# Redesigning a nanobody against HolC

The target is HolC, the chi subunit of DNA polymerase III from Pseudomonadota.

Target sequence: MAEVSFYILPSESLEERYLFACKLIEKAYRSGSFCYVLTDSAEQSRTIDDLLWTFRAGSFIPHQIYTGEPPDIARDGVYAAGSPGASAATEKVILIGSLDAPEHWQKVLFNLSSRYPDVGPQTERILEILDNSETTKEAGRNRYRRYQQSGMPVTTHKDW

Starting nanobody, numbered sequentially along the chain: QVQLQESGGGLVQPGGSLRLSCAASGSVFSKSWMGWYRQPPGKQREWVATITTSGRTSYADSVKGRFAISRDNAKNTVYLQMNDLKPEDTAVYYCNADFFPWESWGQGTQVTVSS

Predicted starting complex, target first:
Amino acid sequence: MAEVSFYILPSESLEERYLFACKLIEKAYRSGSFCYVLTDSAEQSRTIDDLLWTFRAGSFIPHQIYTGEPPDIARDGVYAAGSPGASAATEKVILIGSLDAPEHWQKVLFNLSSRYPDVGPQTERILEILDNSETTKEAGRNRYRRYQQSGMPVTTHKDW
Amino acid sequence: QVQLQESGGGLVQPGGSLRLSCAASGSVFSKSWMGWYRQPPGKQREWVATITTSGRTSYADSVKGRFAISRDNAKNTVYLQMNDLKPEDTAVYYCNADFFPWESWGQGTQVTVSS
């Protein structure tokens, strides 16, 4: 059962919202999970993609835009340590896209979109990141209710 | 349930000051972010300022440096100090209590800035 966390920023600034999202993405990446960032558009995806390179000096979070063809996990991610010919430095690249997350990227979902994400049986965490604009919060309230009605535990973080 | 009542609106000359108050009733004030919104004549409602439960503040660019939001948790009251008022600040000002996913709105108080 997925756990849902809502993070609500006290301003309408998209820049503040996206910087906060990058910090959470970095934290989740370092926990070792495949992570997907769901966006509403290619433009929003490019904005997050660019910001992940620049938001913190020395941050090296591997990420790429997803347009329907996921990276080949069989080459990079399925070989265990000690297998002949296995890549020793497999990276769990962050995917950013407006399509639903591919199968192996459904464990941790970051929702920057206005949409209800496609929640699979593998999904463990959904992180909702909202600014204080009326449009963003109204859409977020609708998703909050849907998560609760689906039986997912939901937590709200407003004062961090 | 939170019921909100604004007061302190009125007519003021450009460059003047007003202080709006919003008294909240009900048990959730201390868990609510309090905010001020305004609706200028013929326009859609727009955000003005927010104060969090911990007292952190944020402001729309159009009012930064002129307006200050504060809260008194003992009185369940939020304030908006408006300085250096301009004709474009003319609007109905609404108090908002946000205890996500729920919110409440006040009835509004008119602020008119004219010479």
């Amino acid at each position: 059962m997925a756990e849902v966390s809502f993070y609500i920023l006290p301003s309408e600034s998209l820049e503040e919202r996206y910087l906060f999202a990058c910090k959470l993405i970095e934290k989740a990446y370092r926990s070792g999970s495949f992570c997907y960032v769901l966006t509403d558009s290619a433009e929003q995806s490019r904005t997050i993609d660019d910001l992940l390179w620049t938001f913190r000096a020395g941050s090296f979070i591997p990420h790429q835009i997803y347009t329907g063809e996921p990276p080949d996990i069989a080459r990079d991610g399925v070989y265990a340590a000690g297998s002949p010919g296995a890549s020793a430095a497999t990276e769990k690249v962050i995917l950013i896209g407006s399509l639903d997350a591919p199968e192996h990227w459904q464990k941790v979902l970051f929702n920057l979109s206005s949409r209800y994400p496609d929640v699979g049986p593998q999904t463990e965490r959904i992180l909702e990141i909202l600014d204080n604009s009326e449009t963003t919060k109204e859409a977020g309230r609708n998703r909050y209710r849907r998560y609760q009605q689906s039986g997912m535990p939901v937590t709200t973080h407003k004062d961090w | 349930q939170v019921q909100l009542q604004e007061s302190g609106g009125g007519l003021v000359q450009p460059g003047g000051s007003l202080r709006l108050s919003c008294a909240a009733s009900g048990s959730v004030f201390s868990k609510s972010w309090m905010g001020w919104y305004r609706q200028p004549p013929g326009k859609q409602r727009e955000w003005v300022a927010t104060i969090t439960t911990s007292g952190r503040t944020s402001y729309a660019d159009s009012v930064k440096g002129r307006f200050a939001i504060s809260r008194d948790n003992a009185k369940n009251t939020v304030y908006l100090q408006m300085n250096d008022l301009k004709p474009e600040d003319t609007a109905v000002y609404y108090c908002n209590a946000d205890f996500f996913p729920w919110e409440s709105w006040g009835q509004g108080t008119q602020v008119t800035v004219s010479s």

All structures and all effects of substitutions here are computed predictions, not measurements.

## F99L, F100Y and E103S

What do F99L, F100Y and E103S, all in the binder's CDR3, do to predicted affinity? They leave it about unchanged, so the starting design stays.

Binder Phe100 lies between the target's strands (Phe6, Ile8, Leu130, Thr156) and a helix (Gly140, Arg141, Tyr144). Tyrosine keeps much of this packing and adds hydrogen bonds to the backbone of target Lys137 and Arg141. Ser103 gives up glutamate's salt bridge to Arg141, while position 99 only grazes target Lys158 either way. Gains and losses may cancel.

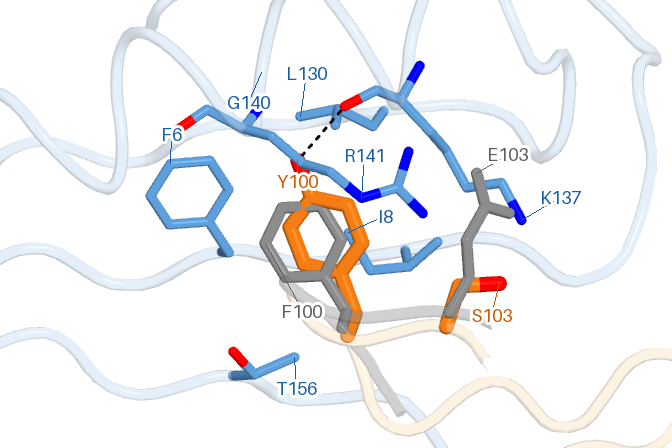
F100Y and E103S near target Phe6, Ile8, Lys137 and Arg141, with old side chains gray, new ones orange and target residues blue. In every panel, a dashed line is a polar contact in that particular model; the text follows the consensus of the predictions, so the two can differ.

## V28T, T53S and E103G

Are V28T, T53S and E103G together a gain or a loss for binding? Seemingly a large loss: no reliable complex is predicted.

Binder Val28, in CDR1, had no steady contact. Thr53, in CDR2, hydrogen-bonded to target Asp159, and Glu103 paired with target Arg141. Glycine removes that charge and may loosen CDR3, but the blame cannot be assigned among these substitutions.

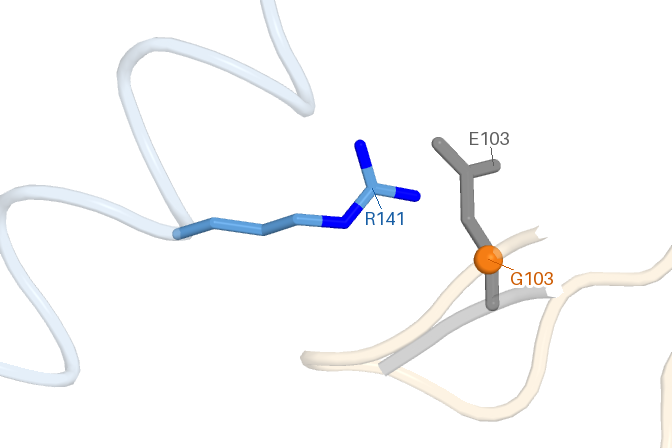
E103G beside target Arg141.

## F100I

We need a binder at least as good as the best design so far. Does F100I clear that bar? No, it is predicted to fall far short, without a credible docking position.

This substitution stands alone, so the effect belongs to binder position 100. Isoleucine is hydrophobic too, but shorter and branched near the backbone. The pocket between the target's strands and helix probably needs the reach and flat face of a ring, which phenylalanine and tyrosine both supply.

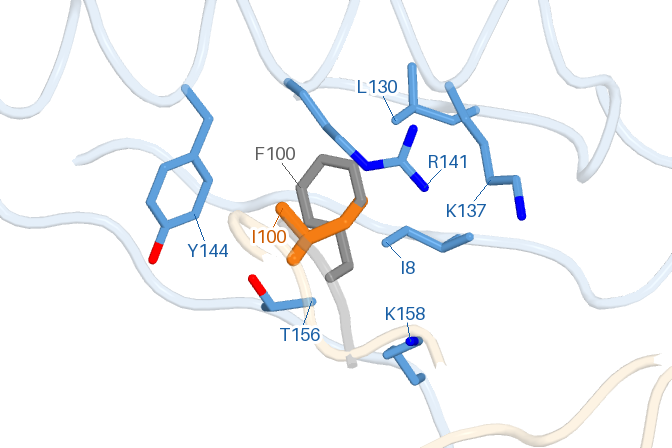
F100I among target Ile8, Leu130, Arg141, Tyr144 and Thr156.

## W33E and F100Y

Is the variant with W33E and F100Y a tighter or a looser binder? Much looser, by prediction, with no dependable placement on HolC.

Binder Trp33, in CDR1, rested against target Ile8, Leu9, Pro10 and Lys158. Glutamate would put a charge on that largely nonpolar surface and cover less of it. Since Tyr100 was tolerated earlier, W33E is the likelier cause, though it is not tested alone.

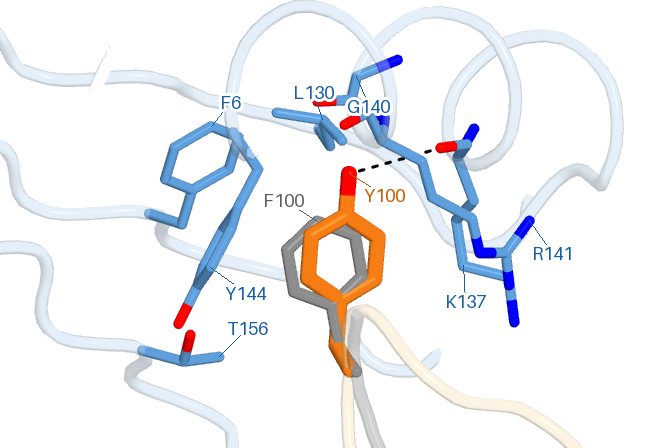
F100Y among target Phe6, Leu130, Lys137, Arg141 and Tyr144.

## P101R and E103D

How do P101R and E103D rate: helpful, harmful or neutral? Very harmful, as modelled, and the binder's position becomes uncertain.

Binder Pro101 lay against target Tyr144, its backbone hydrogen-bonded to target Arg141. Arginine would remove proline's rigidity and bring a positive charge near Arg141. Asp103 keeps the negative charge but shortens its reach. Either could unsettle CDR3.

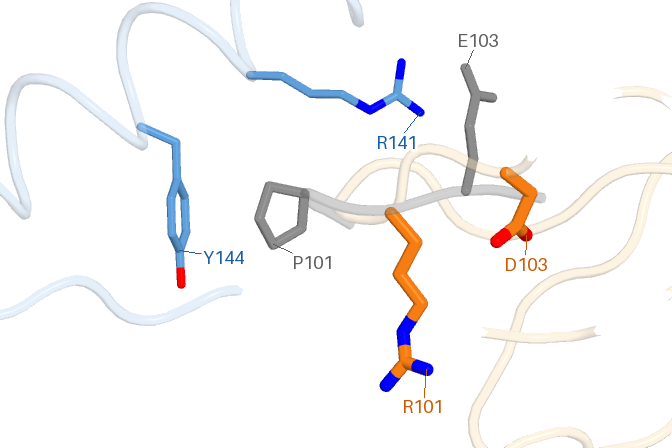
P101R and E103D, overlaid on the earlier design's pose, near target Arg141 and Tyr144.

## S54R

Is S54R predicted to improve on the best design so far? Yes, and it is carried forward.

Binder Ser54, in CDR2, had no stable partner. Arginine reaches the target's C-terminal tail, packing against Asp159 and Trp160 and forming a salt bridge with Asp159. Binder Trp33 and Thr52 also gain hydrogen bonds to the tail's backbone, although Thr53 loses its bond to Asp159. The benefit may come from this wider rearrangement as well as from the charge pair.

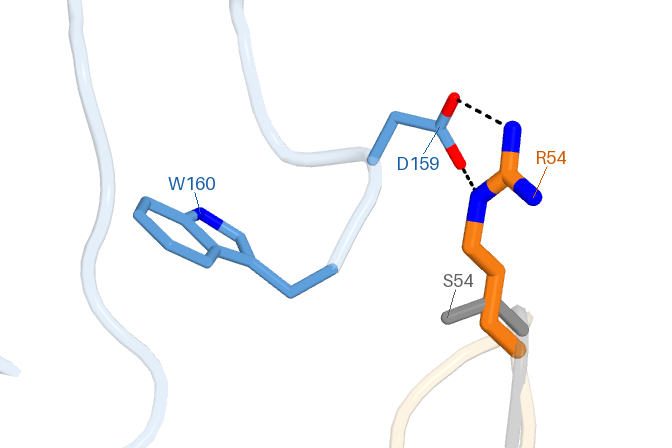
S54R beside target Asp159 and Trp160.

## T50N, P101Y and W102I

What happens to predicted affinity with T50N, P101Y and W102I? It drops sharply, and no convincing complex emerges.

Binder Thr50, in CDR2, hydrogen-bonded to target Asn132. Pro101 sat against the target helix, which Trp102 only brushed. Both variants that replace Pro101 have now lost their predicted binding mode, suggesting that proline shapes the loop, but each carries other substitutions.

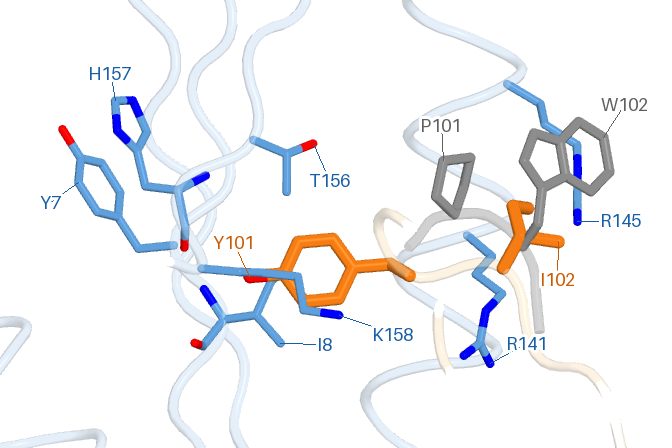
P101Y and W102I, overlaid on the earlier design's pose, near target Arg141, Arg145 and Lys158.

## W33T

Would you call W33T a gain or a loss? In the prediction, a loss.

The binder's tryptophan spanned target Ile8, Leu9, Pro10, Lys158 and Trp160, and hydrogen-bonded to the Lys158 backbone. Threonine hardly reaches Lys158, and binder Arg54 also loses its salt bridge to target Asp159. A small side chain apparently cannot bridge the target's strand and tail as the broad indole ring does.

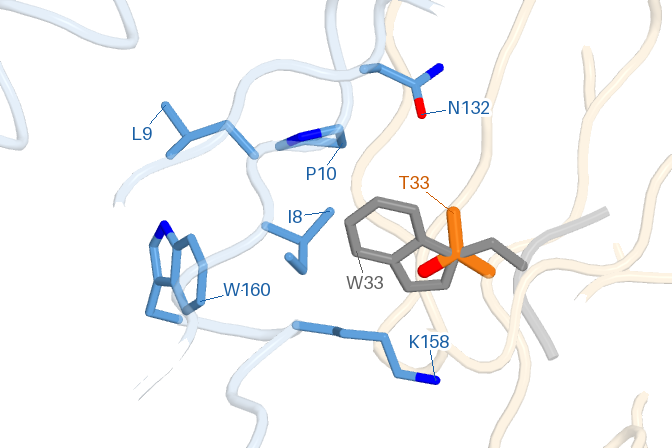
W33T near target Ile8, Leu9, Pro10, Lys158 and Trp160.

## T50N, R54N and D98S

Does the variant with T50N, R54N and D98S at least match the best design so far? No, its predicted binding falls short.

Binder Asp98, in CDR3, formed salt bridges with target Lys137 and Arg141, whereas serine holds no lasting contact. Asn54 loses the salt bridge to target Asp159, and Asn50 bonds to the backbone of target Pro10 instead of to Asn132. The lost charge pairs are a plausible cause, though no substitution is isolated.

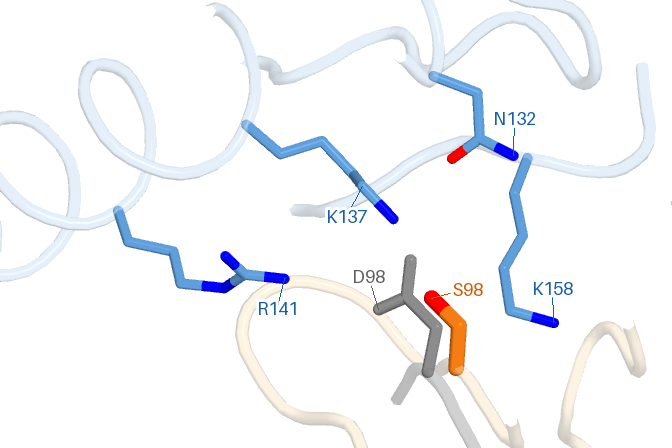
D98S near target Asn132, Lys137, Arg141 and Lys158.

## F99N and W102E

Do F99N and W102E make the binder tighter or looser? Tighter, according to the prediction, and both join Arg54 in the best design so far.

These CDR3 aromatics did little at the interface: Phe99 skimmed target Lys158, and Trp102 skimmed target Arg141 and Arg145. Asn99 now hydrogen-bonds to Lys158, as does the backbone of binder Lys31. Glu102 has no steady contact, though its charge may suit the basic surroundings. Their separate contributions are unknown.

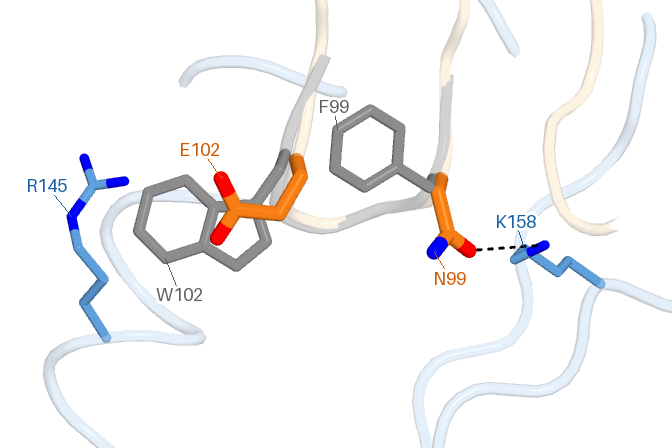
F99N and W102E near target Arg145 and Lys158.

## R56P

Does R56P help, hurt or make no difference? It is predicted to hurt.

Binder Arg56, in CDR2, packed against target Pro10 and Trp160. Proline keeps only Trp160, and binder Thr52 loses its own packing on that residue. Proline's short reach or its constraint on the backbone could be responsible.

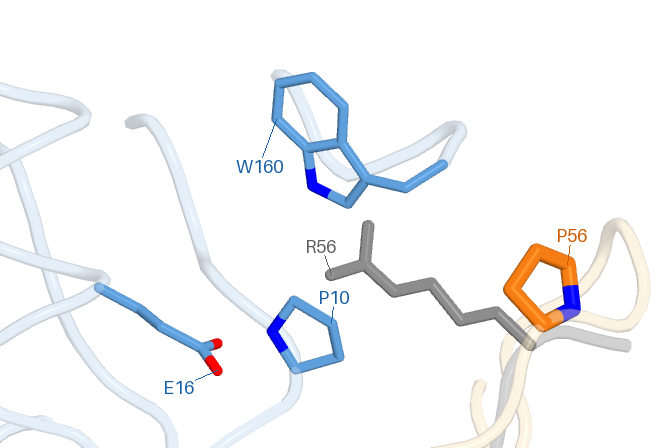
R56P near target Pro10, Glu16 and Trp160.

## T50D and D98H

Should we expect T50D and D98H to be an improvement? No, they are a long step backward in the prediction, which finds no trustworthy arrangement.

Asp50 would put a charge where the binder's threonine bonded to target Asn132. His98 would replace the acid between target Lys137 and Arg141 with a bulkier, mostly neutral ring. Both variants lacking Asp98 fare worse, but both also change Thr50, so the two positions cannot be separated.

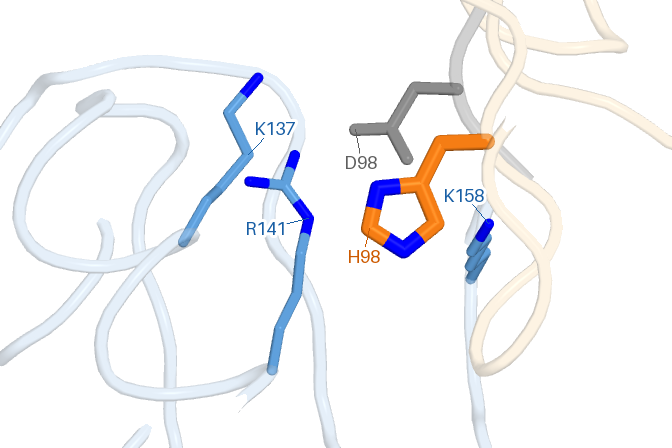
D98H near target Lys137, Arg141 and Lys158.

## R56M

What does R56M do to predicted affinity? It leaves it much the same, and Arg56 stays.

The binder's methionine packs against target Pro10 and Trp160 just as arginine did. Set beside the proline result, this suggests that position 56 benefits from a long, flexible side chain and does not need a positive charge.

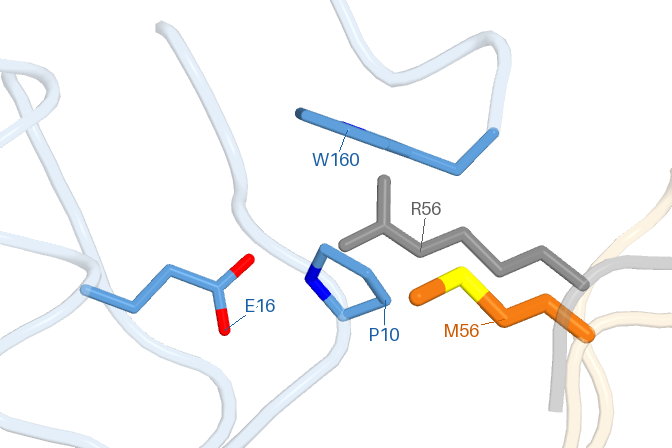
R56M near target Pro10, Glu16 and Trp160.

## R54G and E103S

Are R54G and E103S a gain or a loss? Seemingly neither: the predicted result is a wash, and neither is kept.

Gly54 surrenders the salt bridge to target Asp159, but binder Trp33 and Thr53 hydrogen-bond to that residue instead. Ser103 loses the salt bridge to target Arg141, yet also removes a negative charge close to target Glu134. Compensation may explain the tie, so Arg54 is not indispensable in this setting.

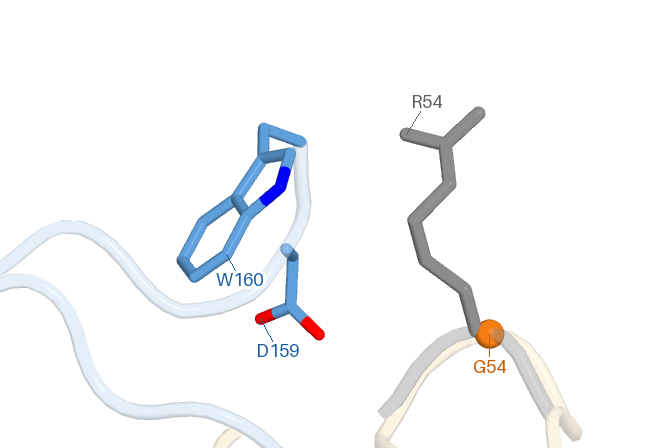
R54G beside target Asp159 and Trp160.

## M34L, S58L and E103Y

Can M34L, S58L and E103Y together meet the standard of the best design so far? Yes, they are predicted to surpass it, and all three are carried forward.

In CDR2, binder Ser58 hydrogen-bonded to the backbone of target Pro10 and touched Ser11. Leucine trades that bond for packing against both. Tyr103 still leans on target Arg141, losing the salt bridge but also the like charge near target Glu134. Position 34, in CDR1, makes no steady contact before or after. This variant alone cannot show which substitution matters.

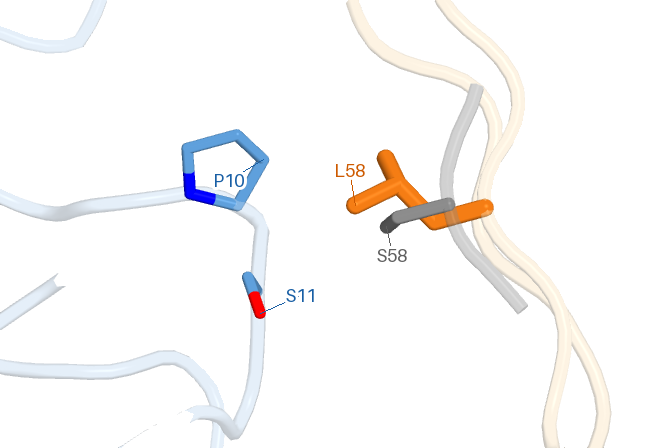
S58L beside target Pro10 and Ser11.

## K31A, S32Q and W33I

With K31A, S32Q and W33I in CDR1, is binding tighter or looser? It is computed to be far looser.

Binder Ala31 preserves the backbone hydrogen bond to target Lys158, and Gln32 loses only a glancing contact. Ile33 keeps Lys158 but abandons target Ile8, Leu9, Pro10, Asn132 and Trp160. Together with the threonine result, this points to the missing tryptophan, although its neighbors may contribute.

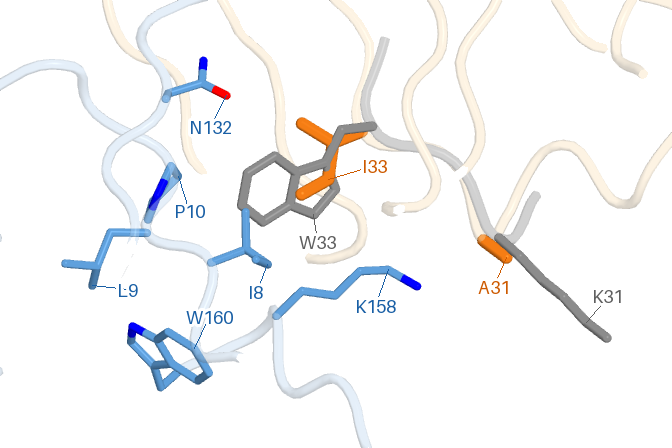
W33I and K31A near target Ile8, Leu9, Pro10, Asn132, Lys158 and Trp160.

## Y103S

Is Y103S helpful, harmful or neutral? About neutral for predicted binding, so tyrosine stays.

Serine scarcely touches target Arg141, where the binder's tyrosine packed, and framework Arg45 loses its salt bridge to target Glu134. That these losses cost so little suggests that the ring at position 103 was not the main source of the earlier gain.

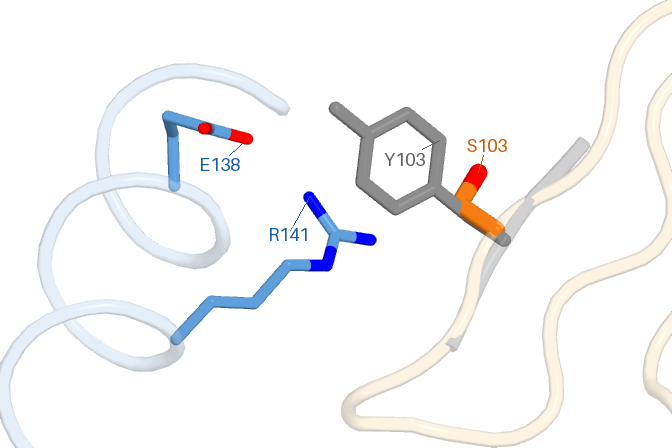
Y103S near target Glu138 and Arg141.

## L58S

Is L58S predicted to be an improvement? No, it is a step backward, and leucine is retained.

The binder's leucine covered target Pro10 and Ser11, whereas serine makes only slight contact with Pro10. A new salt bridge from binder Arg56 to target Glu16 does not make up the difference. This reversal isolates position 58 and supports nonpolar packing there as a source of the earlier gain.

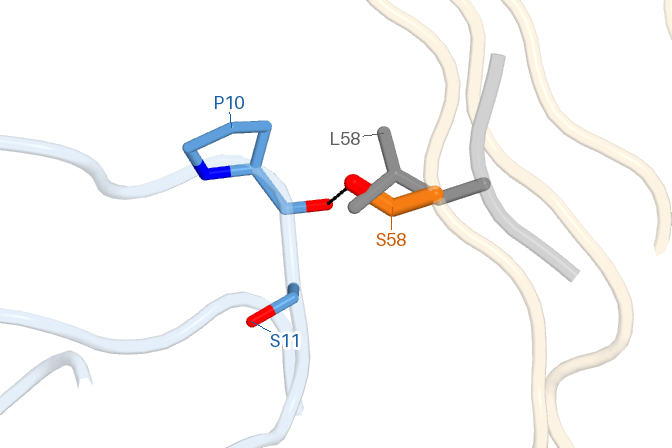
L58S beside target Pro10 and Ser11.

## What HolC wants from a binder

The best design overall carries M34L, S54R, S58L, F99N, W102E and E103Y. It is predicted to bind far better than the starting nanobody, with a confidently modelled interface.

Final sequence: QVQLQESGGGLVQPGGSLRLSCAASGSVFSKSWLGWYRQPPGKQREWVATITTRGRTLYADSVKGRFAISRDNAKNTVYLQMNDLKPEDTAVYYCNADNFPEYSWGQGTQVTVSS

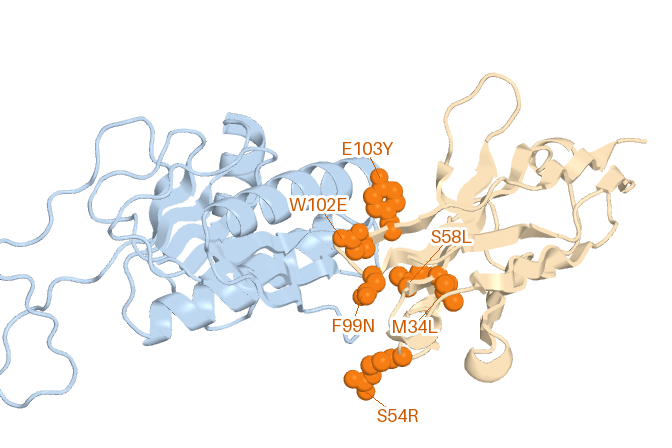
The whole final complex, with the target pale blue, the binder pale orange and side chains that differ from the start as orange spheres.

The predictions favor two aromatic anchors on the binder: phenylalanine, or perhaps tyrosine, at 100 between the target's strands and helix, and tryptophan at 33 across its strand and tail. They also favor leucine at 58 against target Pro10 and Ser11, and a long side chain at 56. Arginine at 54 suits target Asp159, though other contacts may substitute for it.

Evidence from combined substitutions supports keeping binder Asp98 opposite target Lys137 and Arg141, along with Thr50 and Pro101, and making the peripheral positions 99 and 102 polar. Position 103 accepts glutamate, serine or tyrosine.

The predictions argue against smaller or charged residues at 33, isoleucine at 100, proline at 56 and a return to serine at 58. Hydrophobic character alone appears insufficient at the anchors, where HolC seems to want the breadth of an aromatic ring.